The target is a DUF4440 domain-containing protein from Burkholderiaceae, possibly a single domain of it.

Target sequence: MQEDFQQAVEAIERVRCEATLGDDWTTLAQIFSNELAFVHSTGYVHDKIGYLDFLRTRVKTLRISRPASPTCKIMRGGVLVFGPIDQQMERRADAGIVNVSGWTTQLWTRNDNAWKLIHQQSTRRSE

Starting nanobody (VHH), numbered sequentially along the chain: DVQLQASGGGSVQAGGSLRLSCVASQNIYNMIVVGWYRQVPGSQRERVALIINQKTVYAGSVEGRFTISRDNAKNSIYLQMNNLKPEDSAVYYCRAFGSKVYWGQGTQVTVSS

Predicted starting complex, target first:
Amino acid sequence: MQEDFQQAVEAIERVRCEATLGDDWTTLAQIFSNELAFVHSTGYVHDKIGYLDFLRTRVKTLRISRPASPTCKIMRGGVLVFGPIDQQMERRADAGIVNVSGWTTQLWTRNDNAWKLIHQQSTRRSE
Amino acid sequence: DVQLQASGGGSVQAGGSLRLSCVASQNIYNMIVVGWYRQVPGSQRERVALIINQKTVYAGSVEGRFTISRDNAKNSIYLQMNNLKPEDSAVYYCRAFGSKVYWGQGTQVTVSS
């Protein structure tokens, strides 16, 4: 059912946010496709290994939430998820605080009954 | 809405075993993320085990000792806890992720030296 796909992706996205907040890299690795492209709001791009290393070594996520429920669009190849996200991070090198109010566009694919994040695109949200 | 009812807690000596059960009030087949969390007084709940995408993830402190499983025909989630240690003492909560996040009411596990 299409409603089942939307519910599954929404559940895994909540787990992704919680795992990011809690430094749960094992859970994140289960969520990310090996083909992940993660595009930061700064324009920098990581693959799966690079993004996990970035989270482990460069920033600590202090807060992460979605201020509104994302829109989900079911497509032949997966689920597109679009919506706002708020994040606060601390740079591990100098303890500087970074706040991002952004839009995310995500593509989730389903292979062998496993939902994986294959793409995340972030853009800074206008006020 | 889904109601989750956790049970199976109790008191046991270190080295002992317990099996926790969590029964959902309705079908959870399409909830592909389920799990167990625990909380000691004054602390936040911590992830103990998850089933996500049909794979299991464990907290490092319980890996090799605890096993999460589910029985979709019985709308149930289980946690087998072996070789229990005093630091495993906590209230254990089952959790299911759907359109909402559902929590069980908790079951106390107490492990004595």

Every structure and binding outcome here is a computed prediction, and nothing has been measured.

The model says V101H greatly weakens the interface with the target, compared with the starting design, which serves as the reference. The binder's Val101, in CDR3, only grazes the target's Arg14, yet with histidine there the nanobody has no reliable placement. A larger polar ring may fit poorly beside the arginine, but so light a contact does not explain so large a loss. Val101 stays.

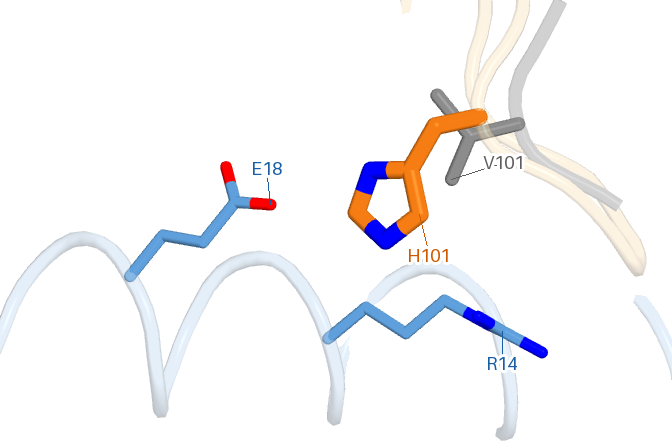
V101H with the target's Arg14 and Glu18, showing the old side chain in gray, the new one in orange and target residues in blue. These views use one predicted model apiece and draw its polar contacts as dashes; only those that persist from model to model count as bonds in the text.

With K55E in CDR2, binding is expected to increase relative to the reference. The binder's Lys55 rests against the target's Gln30. Glutamate keeps that contact, adds a hydrogen bond to it and forms a salt bridge with the target's Lys116. Reversing the charge near a target lysine probably outweighs the accompanying losses, the hydrogen bond from the binder's Asn30 to the target's Gln7 and the contact of its Ile52 with the target's Ile31. This mutant becomes the reference.

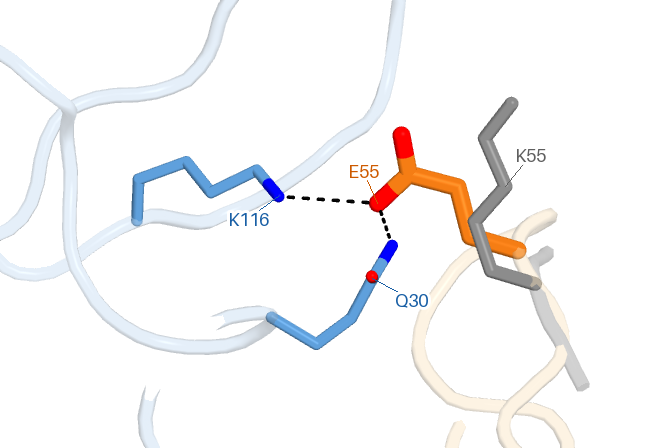
K55E with the target's Gln30 and Lys116.

The predicted effect of N53M together with S99D is a large drop in binding. In the reference, CDR2's Asn53 lies against the target's Ala114 and Trp115 and hydrogen-bonds to the Trp115 backbone, while the backbone of CDR3's Ser99 bonds to the target's Arg14. The mutant cannot be placed with confidence. Methionine lacks asparagine's polar amide and aspartate brings a new charge, but their effects cannot be separated. Neither is kept.

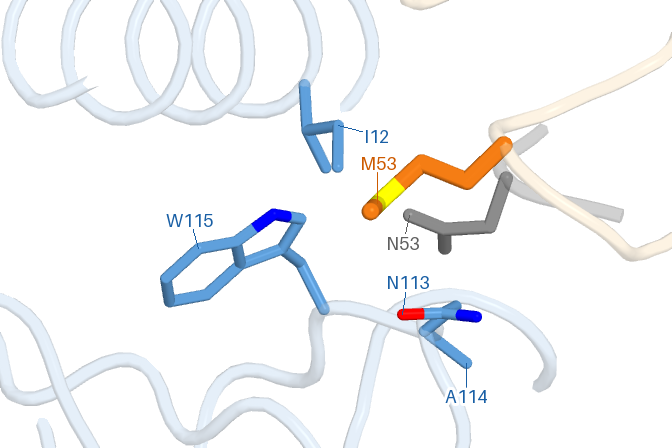
N53M laid onto the earlier design's pose, with the target's Ile12, Asn113, Ala114 and Trp115.

According to the model, S99K strengthens the interface. The binder's Ser99 touches the target through a backbone hydrogen bond to Arg14, and lysine trades this for a salt bridge with the target's Glu3. A long, positive side chain can reach an acidic residue that serine cannot, which plausibly accounts for the gain. The reference now carries K55E and S99K.

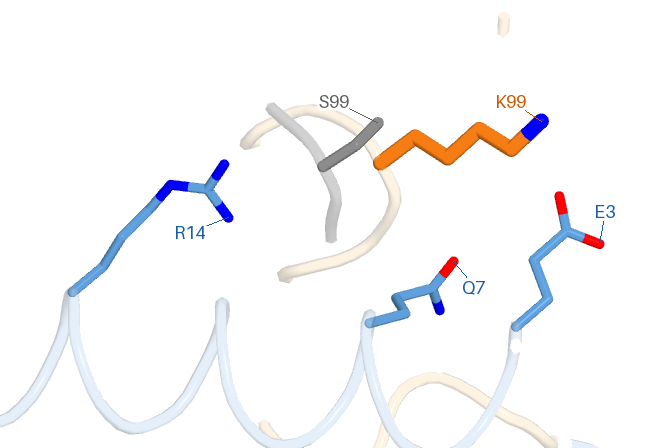
S99K with the target's Glu3, Gln7 and Arg14.

Once F97Y is introduced in CDR3, binding is expected to stay level with the reference. The binder's Phe97 covers Ala11 and Val15 on a target helix. Tyrosine does the same, also leans on the target's Arg14 and hydrogen-bonds to its Glu18. The new bond may only repay the cost of taking a hydroxyl out of water. The reference keeps Phe97.

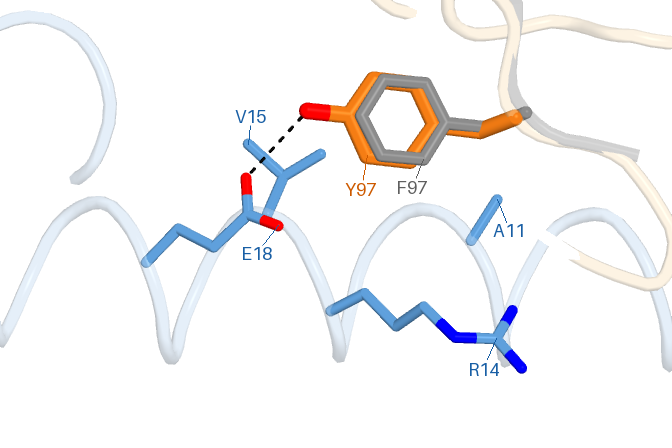
F97Y with the target's Ala11, Arg14, Val15 and Glu18.

What V33G and K99R do to predicted binding is reduce it sharply. CDR1's Val33 sits on the target's Val15, whereas glycine makes no lasting contact. The binder's Arg99 lies along the target's Gln7 and lacks the lysine's bridge to Glu3. Elsewhere, the binder's Ile32 leaves the target's Ala8 and its Glu55 loses the bridge to Lys116, while binder residues 52, 53 and 101 pick up new contacts. Lost hydrophobic cover and lost charge pairing could both contribute, and both mutations are dropped.

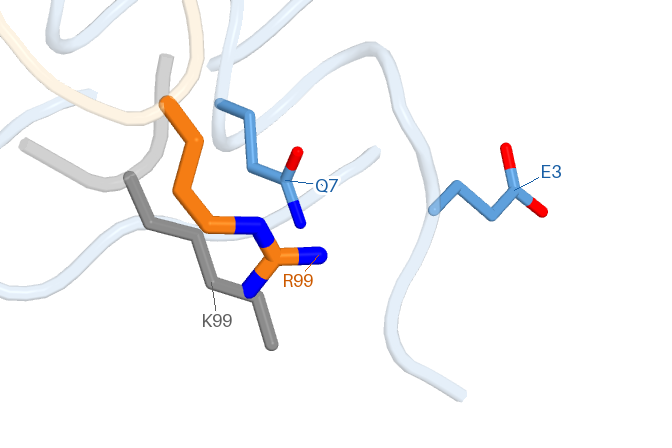
K99R with the target's Glu3 and Gln7.

The model has N30Q leaving the interface about as strong as before. In CDR1, Asn30 hydrogen-bonds to the target's Asp4. Glutamine offers the same amide on a longer arm, keeping the bond and also resting against Asp4, while the binder's Ile52 loses touch with the target's Ile12. Either amide seems to serve, and Asn30 stays.

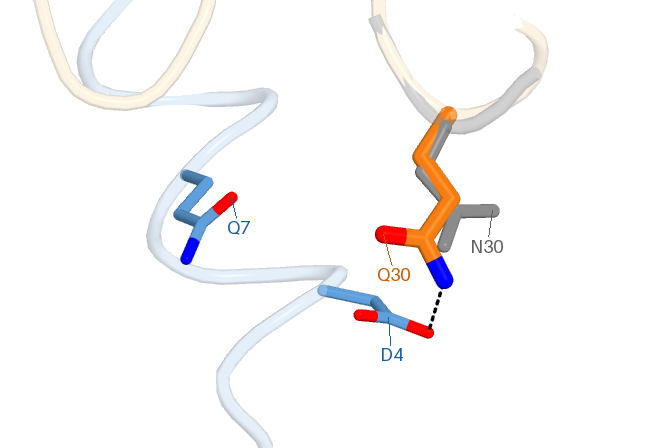
N30Q with the target's Asp4 and Gln7.

With R95L in CDR3, binding is expected to fall far below that of the reference. The binder's Arg95 forms a salt bridge with the target's Glu18, and the leucine mutant has no dependable binding position. Leucine can neither pair with a carboxylate nor hydrogen-bond to it through its side chain, so the result suggests that this bridge anchors the complex. Arg95 is retained.

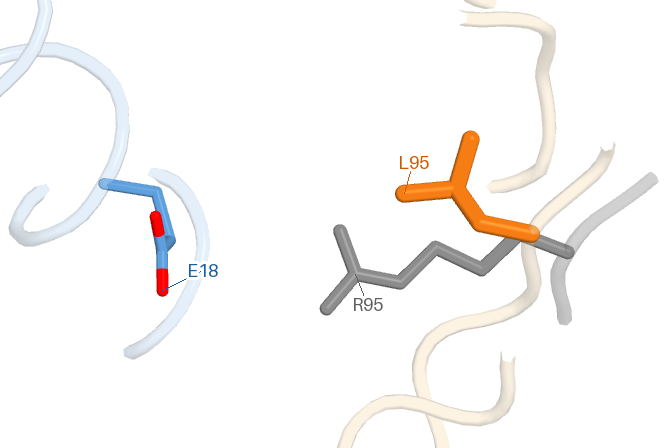
R95L with the target's Glu18.

The predicted effect of V33Q is a steep reduction in binding. The binder's Val33 makes a hydrophobic contact with the target's Val15, and with glutamine in its place no trustworthy complex emerges. A longer side chain ending in a polar amide is probably a poor match for a close-fitting, nonpolar patch of helix. The reference keeps its valine.

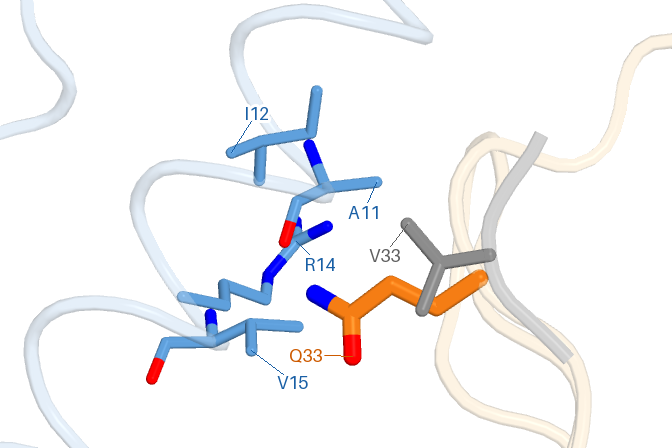
V33Q laid onto the earlier design's pose, with the target's Ala11, Ile12, Arg14 and Val15.

The model says N53Q weakens the interface. Like the binder's Asn53, glutamine touches the target's Ala114 and Trp115 and hydrogen-bonds to the Trp115 backbone. It also reaches the target's Ile12, which the neighbouring binder residue Ile52 no longer touches. The extra length may displace a better hydrophobic partner, although the contacts change too little to be sure. Asn53 stays.

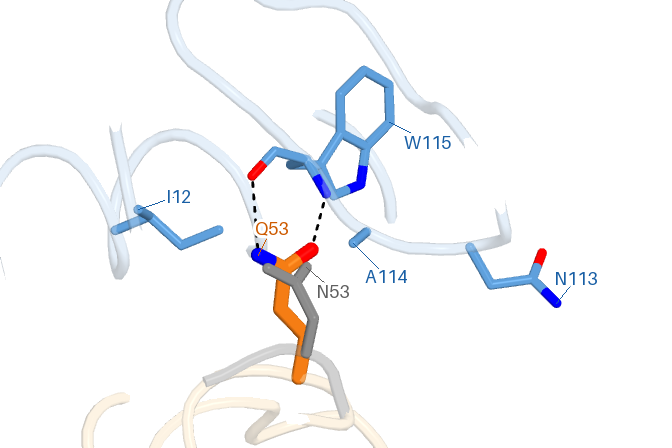
N53Q with the target's Ile12, Asn113, Ala114 and Trp115.

With N30H, binding is expected to hold at about the level of the reference. The hydrogen bond from the binder's Asn30 to the target's Asp4 disappears, and histidine only brushes Asp4 and Gln7. Since glutamine here is also neutral, the position appears tolerant and its hydrogen bond worth little. The mutation is not carried forward.

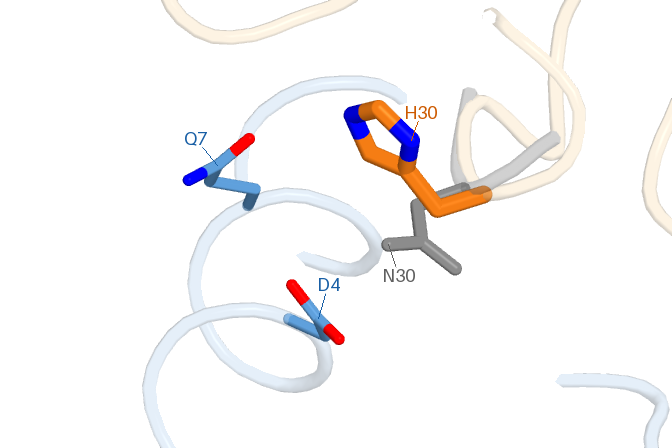
N30H with the target's Asp4 and Gln7.

What I52E and F97L do to predicted binding is cut it severely. In the reference, CDR2's Ile52 meets the target's Ile12, and CDR3's Phe97 lies over the target's Ala11 and Val15. The mutant has no convincing placement. Putting a charge against a hydrophobic residue is likely to be costly, but the loss of the aromatic ring is not tested separately, so neither mutation can take the blame alone. Both are discarded.

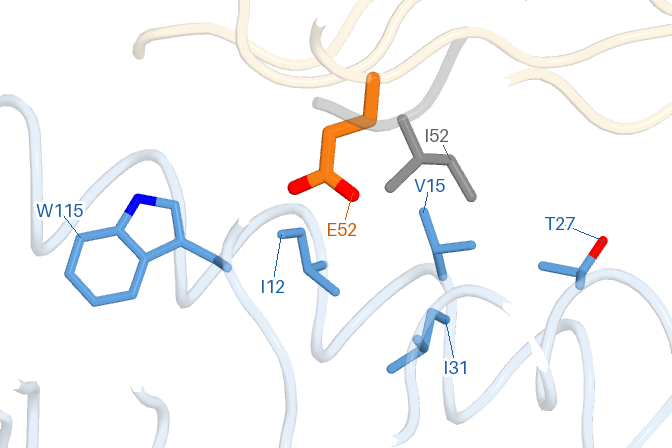
I52E laid onto the earlier design's pose, with the target's Ile12, Val15, Thr27, Ile31 and Trp115.

In the model, T56P combined with F97D strengthens the interface. Binder position 56, in CDR2, only skims the target's Gln30 as either threonine or proline. At binder position 97, aspartate keeps the contact with the target's Ala11, gives up Val15 and forms a salt bridge with Arg14. The binder's Val33 gains the target's Ala11, the backbone of its Glu55 bonds to the target's Gln30, and its Val57 leaves the target's Thr27.

The binder's Arg95 also comes close to the like-charged target Arg14, a repulsion that the aspartate may offset. Proline could help by stiffening its loop, and this mutant alone cannot divide the credit. Both mutations join the reference.

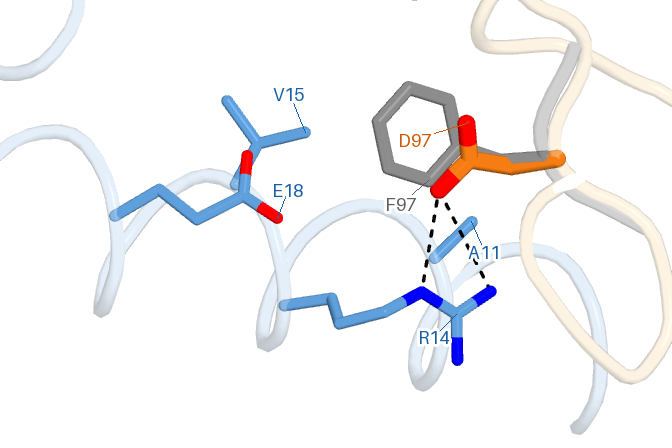
F97D with the target's Ala11, Arg14, Val15 and Glu18.

Once D97Y is introduced, binding is expected to decrease relative to the reference. Tyrosine lies across the target's Ala11, Arg14 and Val15 and hydrogen-bonds to Glu18, but the salt bridge to Arg14 is gone. The binder's Asn30 and Val33 lose the target's Asp4 and Ala11 respectively, while its Ile52 gains a backbone bond to the target's Gln30. Because Pro56 is unchanged, this comparison supports a contribution from Asp97 itself, probably through charge pairing that neither aromatic residue offers. Asp97 stays.

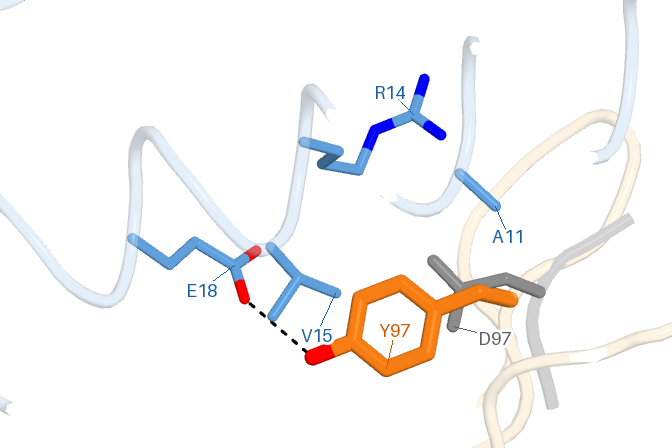
D97Y with the target's Ala11, Arg14, Val15 and Glu18.

The predicted effect of L50E in CDR2 is to reduce binding. The binder's Leu50 has only a faint contact with the target's Val15, and glutamate puts a negative charge near the target's Glu18. The binder's Asn27, Tyr29 and Asn30 pick up contacts at the target's N-terminus, while the bonds to the target's Asp4 and Gln30 and the contact of the binder's Ile32 with the target's Ile12 are lost. Repulsion between the acids may be shifting the nanobody. Leu50 is kept.

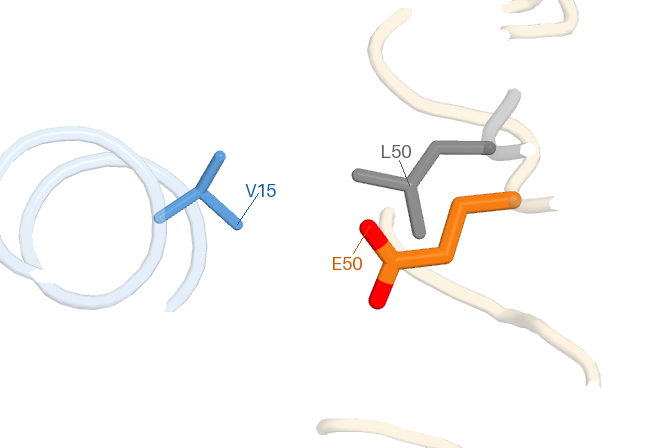
L50E with the target's Val15.

The model says V33W with E55T weakens the interface substantially. The binder's Val33 nestles among the target's Ala11, Ile12 and Val15, whereas tryptophan touches Val15 and hydrogen-bonds to the Ala11 backbone, losing Ile12. Threonine at binder position 55 rests on the target's Gln30 and hydrogen-bonds to it, replacing the bond made by the Glu55 backbone. The binder's Asn30 lets go of the target's Asp4, and new contacts at binder positions 32, 53 and 57 do not compensate. Tryptophan may be too bulky, though the lost negative charge could also matter. Neither is adopted.

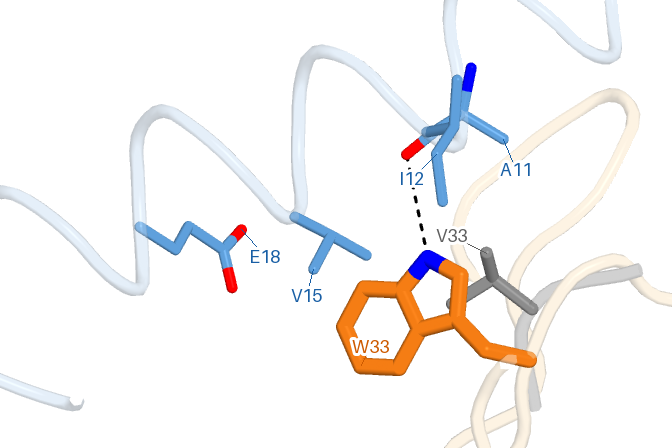
V33W with the target's Ala11, Ile12, Val15 and Glu18.

With N53D, binding is expected to remain level with the reference. Aspartate preserves the binder's contact with the target's Ala114 and its hydrogen bond to the Trp115 backbone, stops resting on Trp115 and adds a salt bridge with the target's Arg110. Binder residues 30, 55 and 56 also gain contacts, without a net benefit. Given the glutamine result, a short polar side chain seems to matter more here than charge. Asn53 remains.

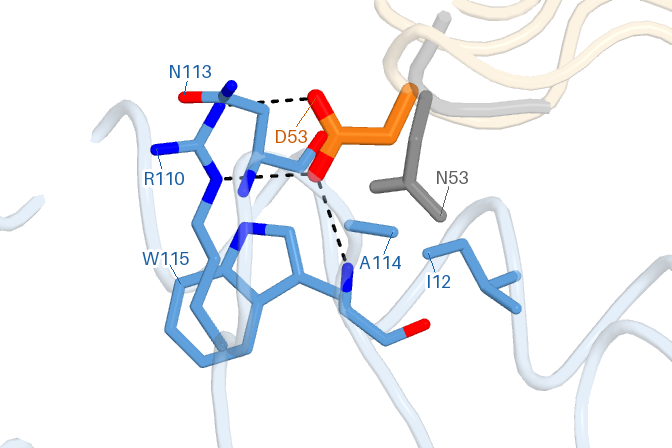
N53D with the target's Ile12, Arg110, Asn113, Ala114 and Trp115.

What R95S does to predicted binding is lower it greatly. Serine makes no persistent contact with the target, so the binder's Arg95 bridge to Glu18 vanishes along with the unfavourable approach to the target's Arg14. The binder's Tyr37 hydrogen-bonds to Glu18 instead, and its Val57 loses the target's Thr26. As with leucine, the likely lesson is that Glu18 needs a long, positive partner, even with another positive charge nearby. Arg95 stays.

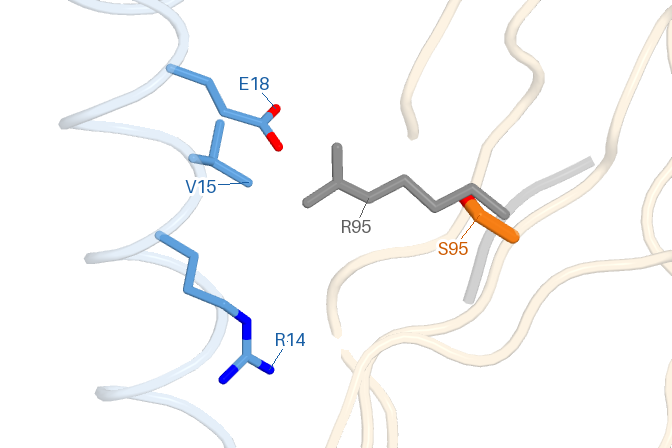
R95S with the target's Arg14, Val15 and Glu18.

The best design overall carries K55E, T56P, F97D and S99K. It is predicted to bind far better than the starting nanobody, and its interface is modelled with confidence.

Final sequence: DVQLQASGGGSVQAGGSLRLSCVASQNIYNMIVVGWYRQVPGSQRERVALIINQEPVYAGSVEGRFTISRDNAKNSIYLQMNNLKPEDSAVYYCRADGKKVYWGQGTQVTVSS

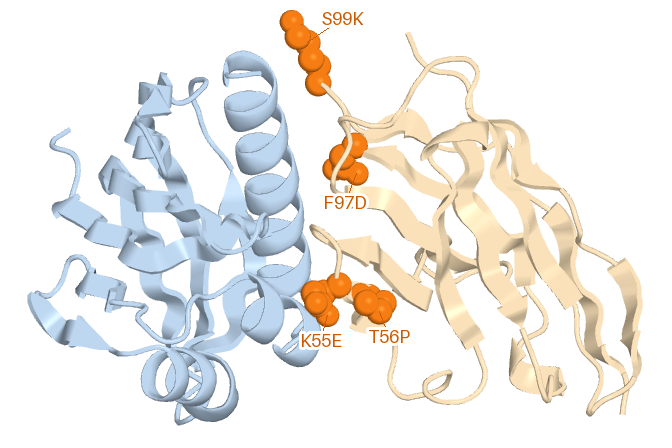
The whole final complex, with the target in pale blue, the binder in pale orange and the side chains that differ from the start as orange spheres.

The predictions favor a binder that covers the target's helical patch of Ala8, Ala11, Ile12 and Val15 with compact hydrophobic side chains, here Ile32, Val33 and Ile52. Next to that patch, they favor complementary charges, with the binder's Arg95 facing the target's Glu18 and its Asp97 facing Arg14. The binder's Gly98 backbone and Val101 also meet Arg14. Binder position 53 suits a short polar residue, asparagine or aspartate, that can bond to the target's Trp115 backbone.

Around the edge, the binder's framework Arg47 pairs with the target's Asp24 and its Val57 rests on Thr26, though neither is tested by mutation. Glutamate at binder position 55 and lysine at 99 each improve predicted binding, but their salt bridges to the target's Lys116 and Glu3 are absent from the final model, so those pairings are less certain. Pro56 has no demonstrated benefit of its own, and binder position 30 accepts asparagine, glutamine or histidine.

The predictions argue against removing the positive charge at binder position 95, placing an acid at 50 near the target's Glu18, lengthening the side chain at 53 or putting histidine at 101. Glutamine at binder position 33 is also disfavored, while the evidence against glycine or tryptophan there, and against glutamate at 52, comes only from combined mutations.